# Side-chain swaps in a nanobody designed against a gammaproteobacterial integrase

The target is an integrase from Gammaproteobacteria: MKPLLLEIHRITNGYARKGGKDNRAQQQRRMLAFGEFCIAQGAHSLGQVGGKHVIRYYRSEPMAELSDRTREAHYYALKQLWKLAEKQGCPPKPFTAERRQLPKQNR

The starting binder is a nanobody: QVQLQESGGGLVQPGGSLRLSCAASGSPVSDYAMGWYRQPPGKQREWVATIWIAGLELYADSVKGRFAISRDNAKNTVYLQMNDLKPEDTAVYYCNAFGGGFRSWGQGTQVTVSS

A model of the two together, with the target as the first chain:
């Protein structure tokens, strides 16, 4: 396993193993898929991963082909990855999700 | 370089099933994000499904719930299980391996869904 994927696995396994729902395991897979993309962009560690990787990821195939709802679910996985990796701030929001101005579901 | 050969296409009735295979040689499929694309008659090639190295499966909305992508690393092969087939699924299906910024394509296998 490439060092970046190992790093992501290590910091996210506790989050992914919380019971009751497949959602957190699926979110970990989304974090790992992003890590795979970052490796292809030349990153070897989470310290080398930044907002530019997020923007490029959302412009890449298959991400550009996904529904807005699915792209949003990936974004929340990346927000959680930023938090678990103790990175500053949040990853940049994907352009398509921001452009659509999706209404909040408060009910 | 990874080389890809699709198989398993054919003629099937609506509602039927097929399993496509993508046999790889030259490199392990476990080193790549593997995908299926299709080209319907007279249309541009469109993405169908992807399985990432870490196992995340992604599907186009038009096939979600009907198609399943999988990988067998021991056989160096990727599969597309296609269920509840519809006439609009008629296309040449291509397997694809993506890694290191490069894509490798197979030659394609024809799937025809017709009564």
């Amino acid at each position: 396993m490439k060092p970046l994927l190992l790093e992501i696995h290590r910091i996210t396994n506790g989050y992914a193993r919380k019971g009751g729902k497949d959602n957190r395991a699926q979110q970990q897979r989304r974090m790992l898929a992003f890590g795979e993309f970052c490796i292809a962009q030349g990153a070897h560690s989470l310290g080398q991963v930044g907002g530019k990787h997020v923007i490029r990821y959302y412009r890449s195939e298959p991400m550009a082909e996904l529904s807005d709802r699915t792209r949003e679910a990936h974004y929340y996985a990346l927000k959680q990855l930023w938090k678990l990796a103790e990175k500053q701030g949040c990853p940049p929001k994907p352009f398509t999700a921001e452009r659509r101005q999706l209404p909040k579901q408060n009910r | 370089q990874v080389q890809l050969q699709e198989s398993g296409g054919g003629l099937v009735q609506p509602g039927g099933s097929l399993r496509l295979s993508c046999a790889a040689s030259g490199s392990p499929v476990s080193d790549y994000a593997m995908g299926w694309y299709r080209q319907p008659p007279g249309k541009q090639r469109e993405w169908v499904a992807t399985i990432w190295i870490a196992g995340l499966e992604l599907y186009a909305d038009s096939v979600k719930g009907r198609f399943a992508i999988s990988r067998d690393n021991a056989k160096n092969t990727v599969y597309l299980q296609m269920n509840d087939l519809k006439p609009e699924d008629t296309a040449v299906y291509y397997c694809n391996a993506f890694g290191g910024g490069f894509r490798s394509w197979g030659q394609g296998t024809q799937v025809t869904v017709s009564s």

All structures and binding effects described here are computed predictions, and none is an experimental finding.

## CDR2 and the helical surface around target Glu36

The first candidate pairs I53G with L56H (numbered sequentially along the chain), and is predicted to compromise affinity severely. In the starting binder, Ile53 of CDR2 rests against target Glu36 and hydrogen-bonds to it through the backbone, while Leu56 lies against target Arg29 and Arg30. After the swaps, the binder cannot be placed reliably. Glycine may loosen the backbone that meets Glu36, and histidine may suit the arginines' aliphatic stems less well than leucine.

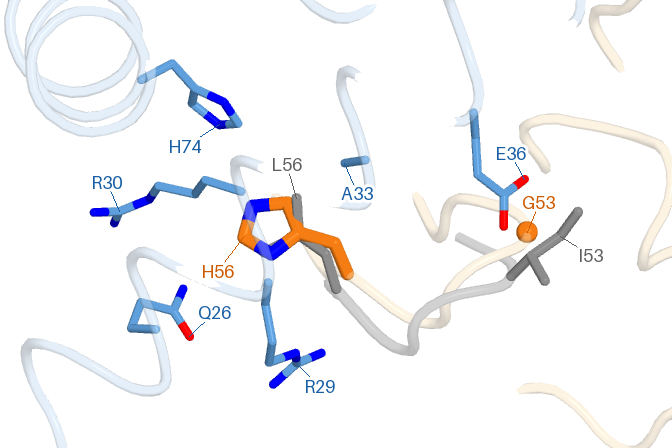
L56H and I53G near target Arg29, Arg30 and Glu36, with old side chains in gray, new ones in orange and target residues in blue. Each close-up shows one of several predicted models, with close polar atoms joined by dashes; some don't hold up in repeat predictions, and the text doesn't count them.

The I53Y and R103L candidate has a looser predicted grip than the starting design. It alters both the side chain resting on target Glu36 and a CDR3 arginine that grazes target Glu61, and no dependable binding geometry emerges. The tyrosine may be too bulky, or a positive charge near Glu61 may be missed.

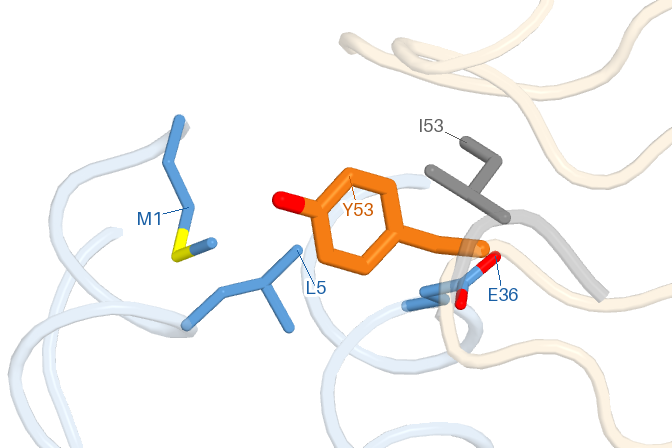
I53Y beside target Met1, Leu5 and Glu36.

With A54W and G55Y, the binder is expected to bind less tightly. Its Ala54 originally touches target Leu32 and makes a backbone hydrogen bond to Glu36, while Gly55 only brushes target Arg29. With aromatic rings at both positions, the placement becomes uncertain, perhaps because this stretch of CDR2 cannot hold so much bulk and keep its shape. The starting design remains the running best.

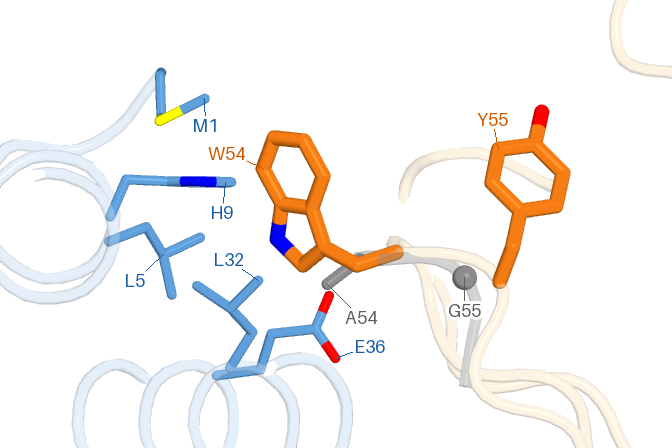
A54W and G55Y near target Leu5, His9, Leu32 and Glu36.

Together, W52F and F98L greatly boost predicted affinity. Binder Trp52 lies against target Ala33, Glu36, Tyr57 and Pro62, and the smaller Phe52 keeps all of these except Tyr57. Position 98, in CDR3, makes no lasting contact as either phenylalanine or leucine. The contacts therefore do not explain the gain, although a smaller ring may settle more easily between the target's helices. Both swaps enter the running best.

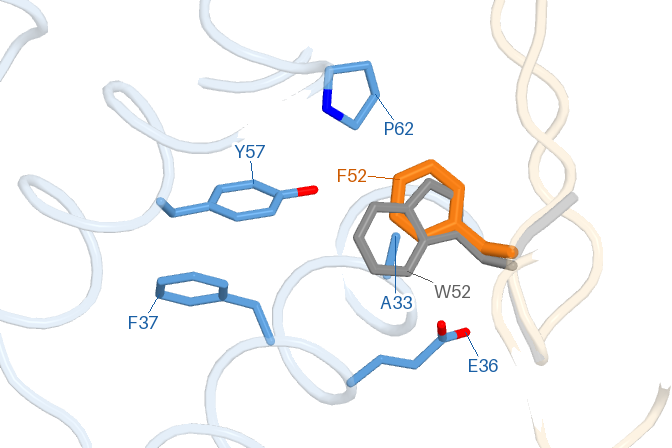
W52F among target Ala33, Glu36, Phe37, Tyr57 and Pro62.

## CDR3, CDR2 and the surface between target Ala33 and Pro62

The G99W and G100W candidate's modelled grip is far tighter than that of the running best. Neither CDR3 glycine engages the target steadily. In their place, Trp99 lies against target Glu36, Phe37, Ala40 and Tyr57 and hydrogen-bonds to the backbone of Glu61, while Trp100 covers target Ile39 and Ala40. The binder shifts, bringing its framework Trp47 against Glu61. Tryptophan plausibly suits this largely nonpolar patch because it combines a broad ring with a hydrogen-bond donor. Both swaps are carried forward.

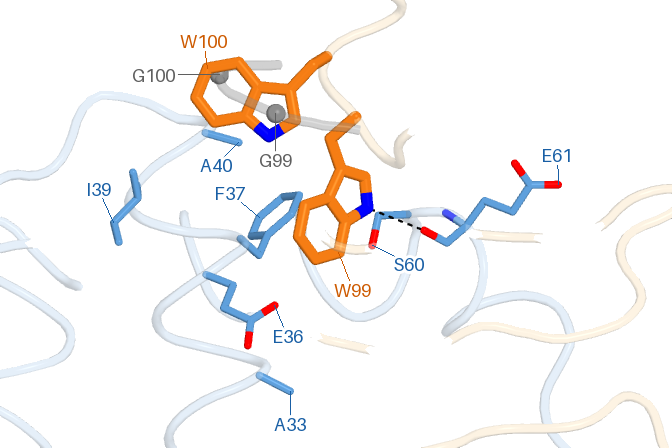
G99W and G100W near target Phe37, Ile39, Ala40 and Glu61, with the old binder laid onto the new pose.

The F52L and I53V swaps sharply compromise predicted affinity. In the running best, Phe52 rests on target Ala33 and Glu36, and Ile53 also meets Glu36. Although both replacements are hydrophobic, the candidate has no reliable position on the target. Shape may therefore matter here, whether that of the flat ring at 52 or the longer branch at 53.

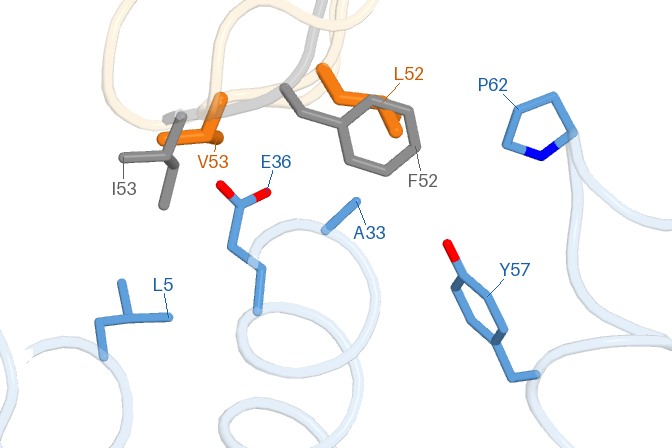
F52L and I53V beside target Ala33, Glu36 and Pro62.

The F52I and A54W candidate has a much looser predicted grip. A branched side chain replaces the ring over target Ala33 and Glu36, and an indole replaces the methyl group beside target Leu32. As with the earlier candidate containing Trp54, no convincing complex results. This is consistent with crowding at 54, though the loss of the ring at 52 may also contribute.

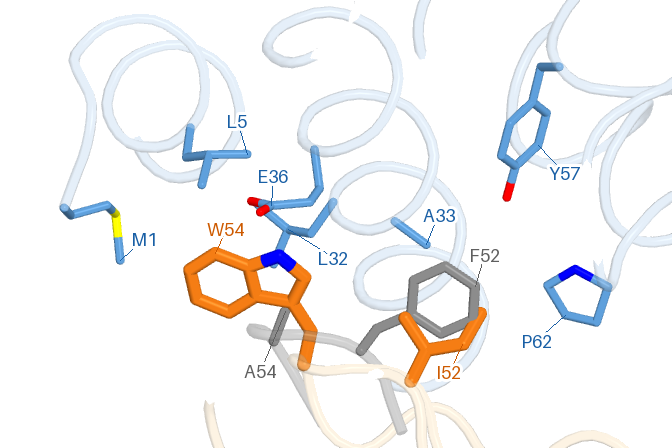
A54W and F52I near target Leu32, Ala33, Glu36 and Pro62.

With W99Q and W100L, the binder is expected to bind far less tightly. Its Gln99 keeps neither the tryptophan's packing nor the hydrogen bond to the target Glu61 backbone. Leu100 still reaches target Ala40 but loses Ile39. Glutamine can donate a hydrogen bond, so a donor alone seems insufficient at 99 without a ring to seat it.

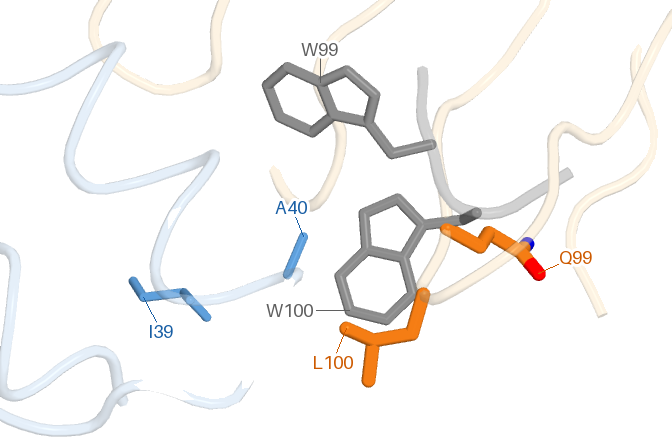
W99Q and W100L beside target Ile39 and Ala40, with the old binder superimposed on the new pose.

The F52Y and L98Y swaps are predicted to compromise affinity heavily. Binder Tyr52 keeps target Ala33 and Glu36 and also touches Pro62. Leu98, which in the running best now rests on Pro62, gives way to a tyrosine with no stable contact. Elsewhere, binder Trp99 loses target Glu36 and Phe37, and Trp47 loses target Glu61. The added bulk or polarity may thus act indirectly, by unseating neighbouring side chains.

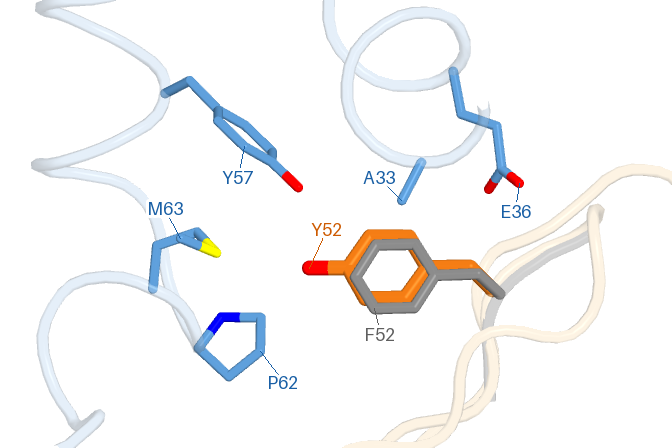
F52Y among target Ala33, Glu36, Tyr57, Pro62 and Met63.

The I53N and W99K candidate's computed grip is far looser than before. Binder Asn53 preserves the backbone hydrogen bond to target Glu36 but not the packing, and Lys99 finds no steady partner despite the nearby glutamates. The binder moves, its Trp47 leaving target Glu61 as its Arg103 forms a salt bridge there. That ion pair apparently cannot make up for the lost packing.

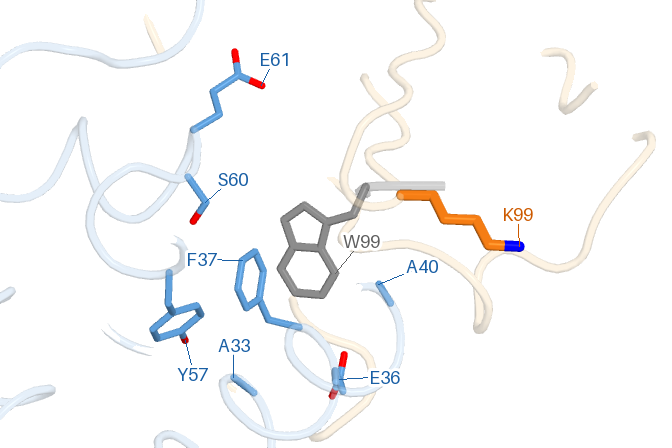
W99K near target Glu36, Phe37, Ala40, Tyr57 and Glu61.

With I53R and W99L, binding is expected to be much weaker. Binder Arg53 retains both the packing and the backbone bond to target Glu36, whereas Leu99 reaches only target Phe37. The contacts point to position 99 as the likelier cause, since leucine is too small to span the patch and its side chain cannot hydrogen-bond to Glu61.

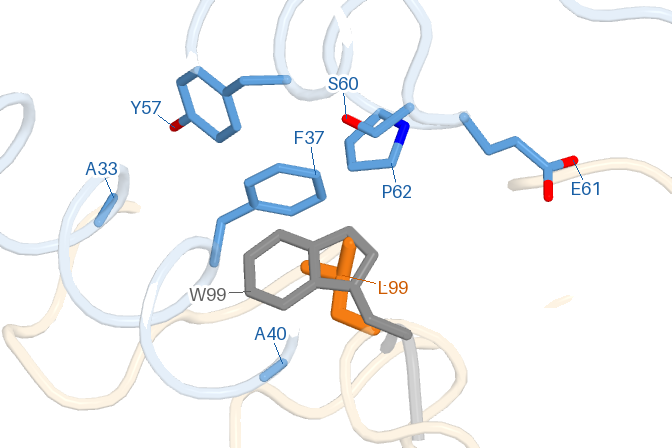
W99L near target Phe37, Ala40, Tyr57 and Glu61.

The L98F and W99G swaps, which restore two starting residues, greatly compromise modelled affinity. Binder Phe98 loses the leucine's contact with target Pro62, and Gly99 keeps none of the tryptophan's interactions. At target Glu61, a salt bridge from binder Arg103 again replaces packing by Trp47. Trp100 is still present, which suggests that it cannot sustain the CDR3 interface alone. The running best is unchanged.

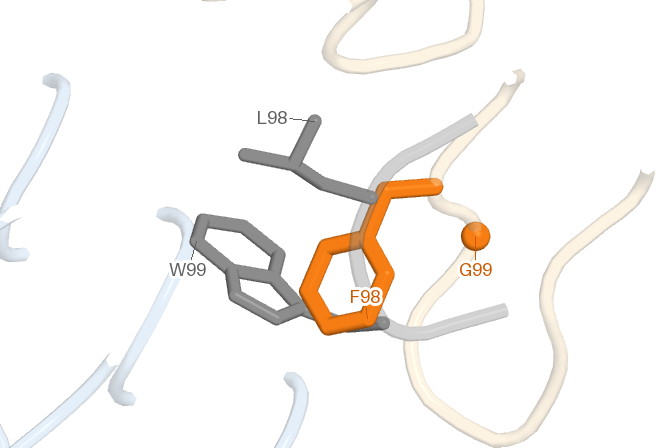
W99G and L98F, with the old binder laid onto the new pose and no target residue close enough to be drawn.

## The interface rim and adjoining positions

The E57I and W100V candidate's predicted grip is tighter than before. Binder position 57, in CDR2, has no persistent contact in either form, and Val100 gives up the tryptophan's hold on target Ile39 and Ala40. Binder Arg103 gains the salt bridge to target Glu61 as Trp47 loses its contact there, this time with Trp99 retained. Removing a negative charge may help near the site's glutamates, but the contacts do not settle which swap is responsible. Both join the running best.

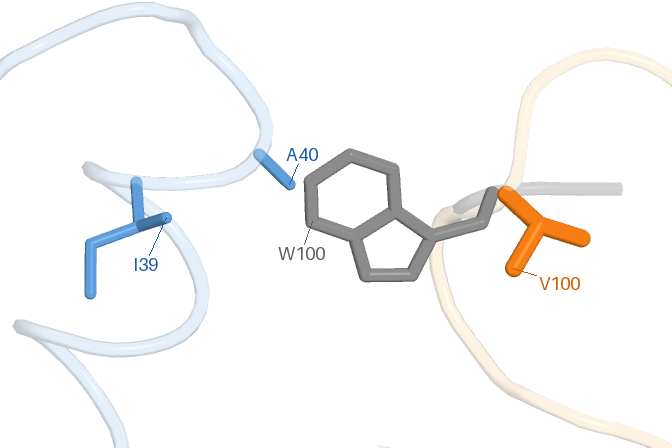
W100V beside target Ile39 and Ala40.

With A33P and W99R, the binder is expected to bind far less tightly. Its CDR1 position 33 only skims target Glu36, as either alanine or proline, while Arg99 loses all the steady contacts of the tryptophan. Binder Thr50 and Leu98 also come away from target Pro62, although Val100 now reaches target Ala40. As with lysine, a flexible cation seems a poor match for the patch around target Phe37.

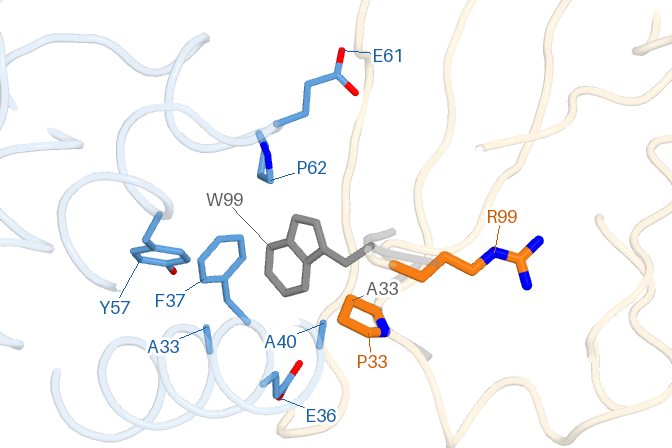
Binder swaps W99R and A33P near target Glu36, Phe37, Tyr57 and Pro62.

The T50I and L98F swaps compromise predicted affinity. Binder positions 50, in CDR2, and 98 touch target Pro62 both before and after, but binder Phe52 loses the contact it has with that proline in the running best. These side chains converge on one small ring, so enlarging two may displace the third.

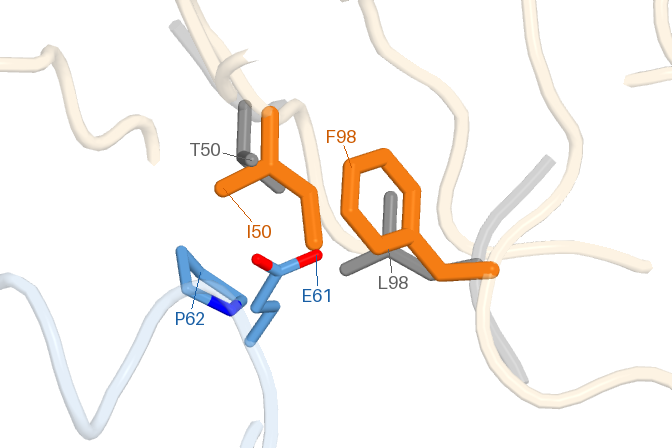
L98F and T50I beside target Glu61 and Pro62.

The A54L and L98P candidate has a looser modelled grip than the running best. Binder Leu54 keeps target Leu32 and the backbone bond to Glu36, and extends to target Met1 and Leu5. Pro98, however, leaves target Pro62 and only grazes Glu61, and the salt bridge from binder Arg103 disappears. Proline may distort the base of CDR3, although a cost from the larger Leu54 cannot be excluded.

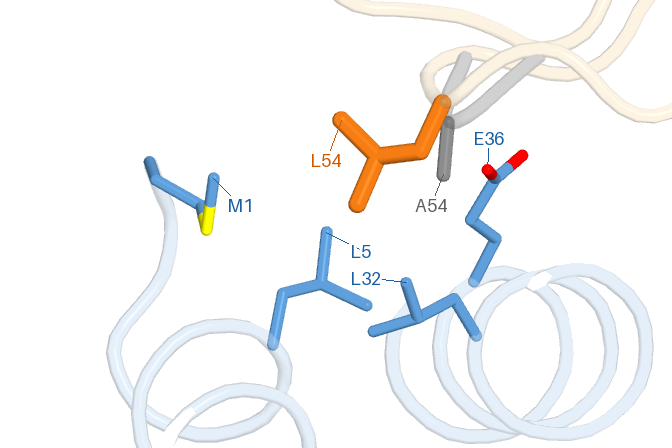
A54L among target Met1, Leu5, Leu32 and Glu36.

## The interface as a whole

The best design overall is the E57I and W100V candidate, which is predicted to bind far more tightly than the starting nanobody. It differs from the start by W52F, E57I, F98L, G99W and G100V: QVQLQESGGGLVQPGGSLRLSCAASGSPVSDYAMGWYRQPPGKQREWVATIFIAGLILYADSVKGRFAISRDNAKNTVYLQMNDLKPEDTAVYYCNALWVGFRSWGQGTQVTVSS

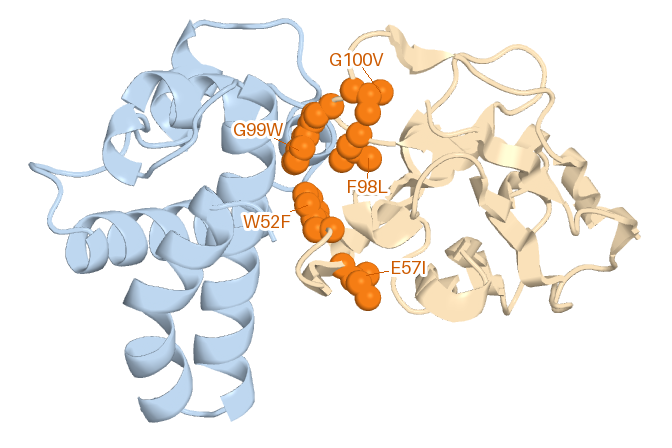
The final complex, with the target in pale blue, the binder in pale orange and the side chains that differ from the start as orange spheres.

Because every candidate carries two swaps, preferences at single positions are inferences. The predictions most consistently favor tryptophan at binder position 99, where it spans target Glu36, Phe37, Ala40 and Tyr57 and bonds to the Glu61 backbone. They also favor phenylalanine at 52, with the modestly sized Thr50 and Leu98 joining it around target Pro62. Binder Ile53 and a small Ala54 present their backbone to target Glu36, and Leu56 covers target Arg29, Arg30 and Ala33.

On the other side of the site, binder Tyr37 and Arg103 give target Glu61 a hydrogen bond and a salt bridge, while the hydrophobic Trp47 and Leu58 rest on target Leu66. Binder position 100 need not be large, at least alongside Ile57.

In the combinations tried, the predictions disfavor any of the smaller or charged replacements for Trp99, an aliphatic residue or tyrosine at 52, replacement of Ile53, added bulk at 50 or 54, and an aromatic residue or proline at 98.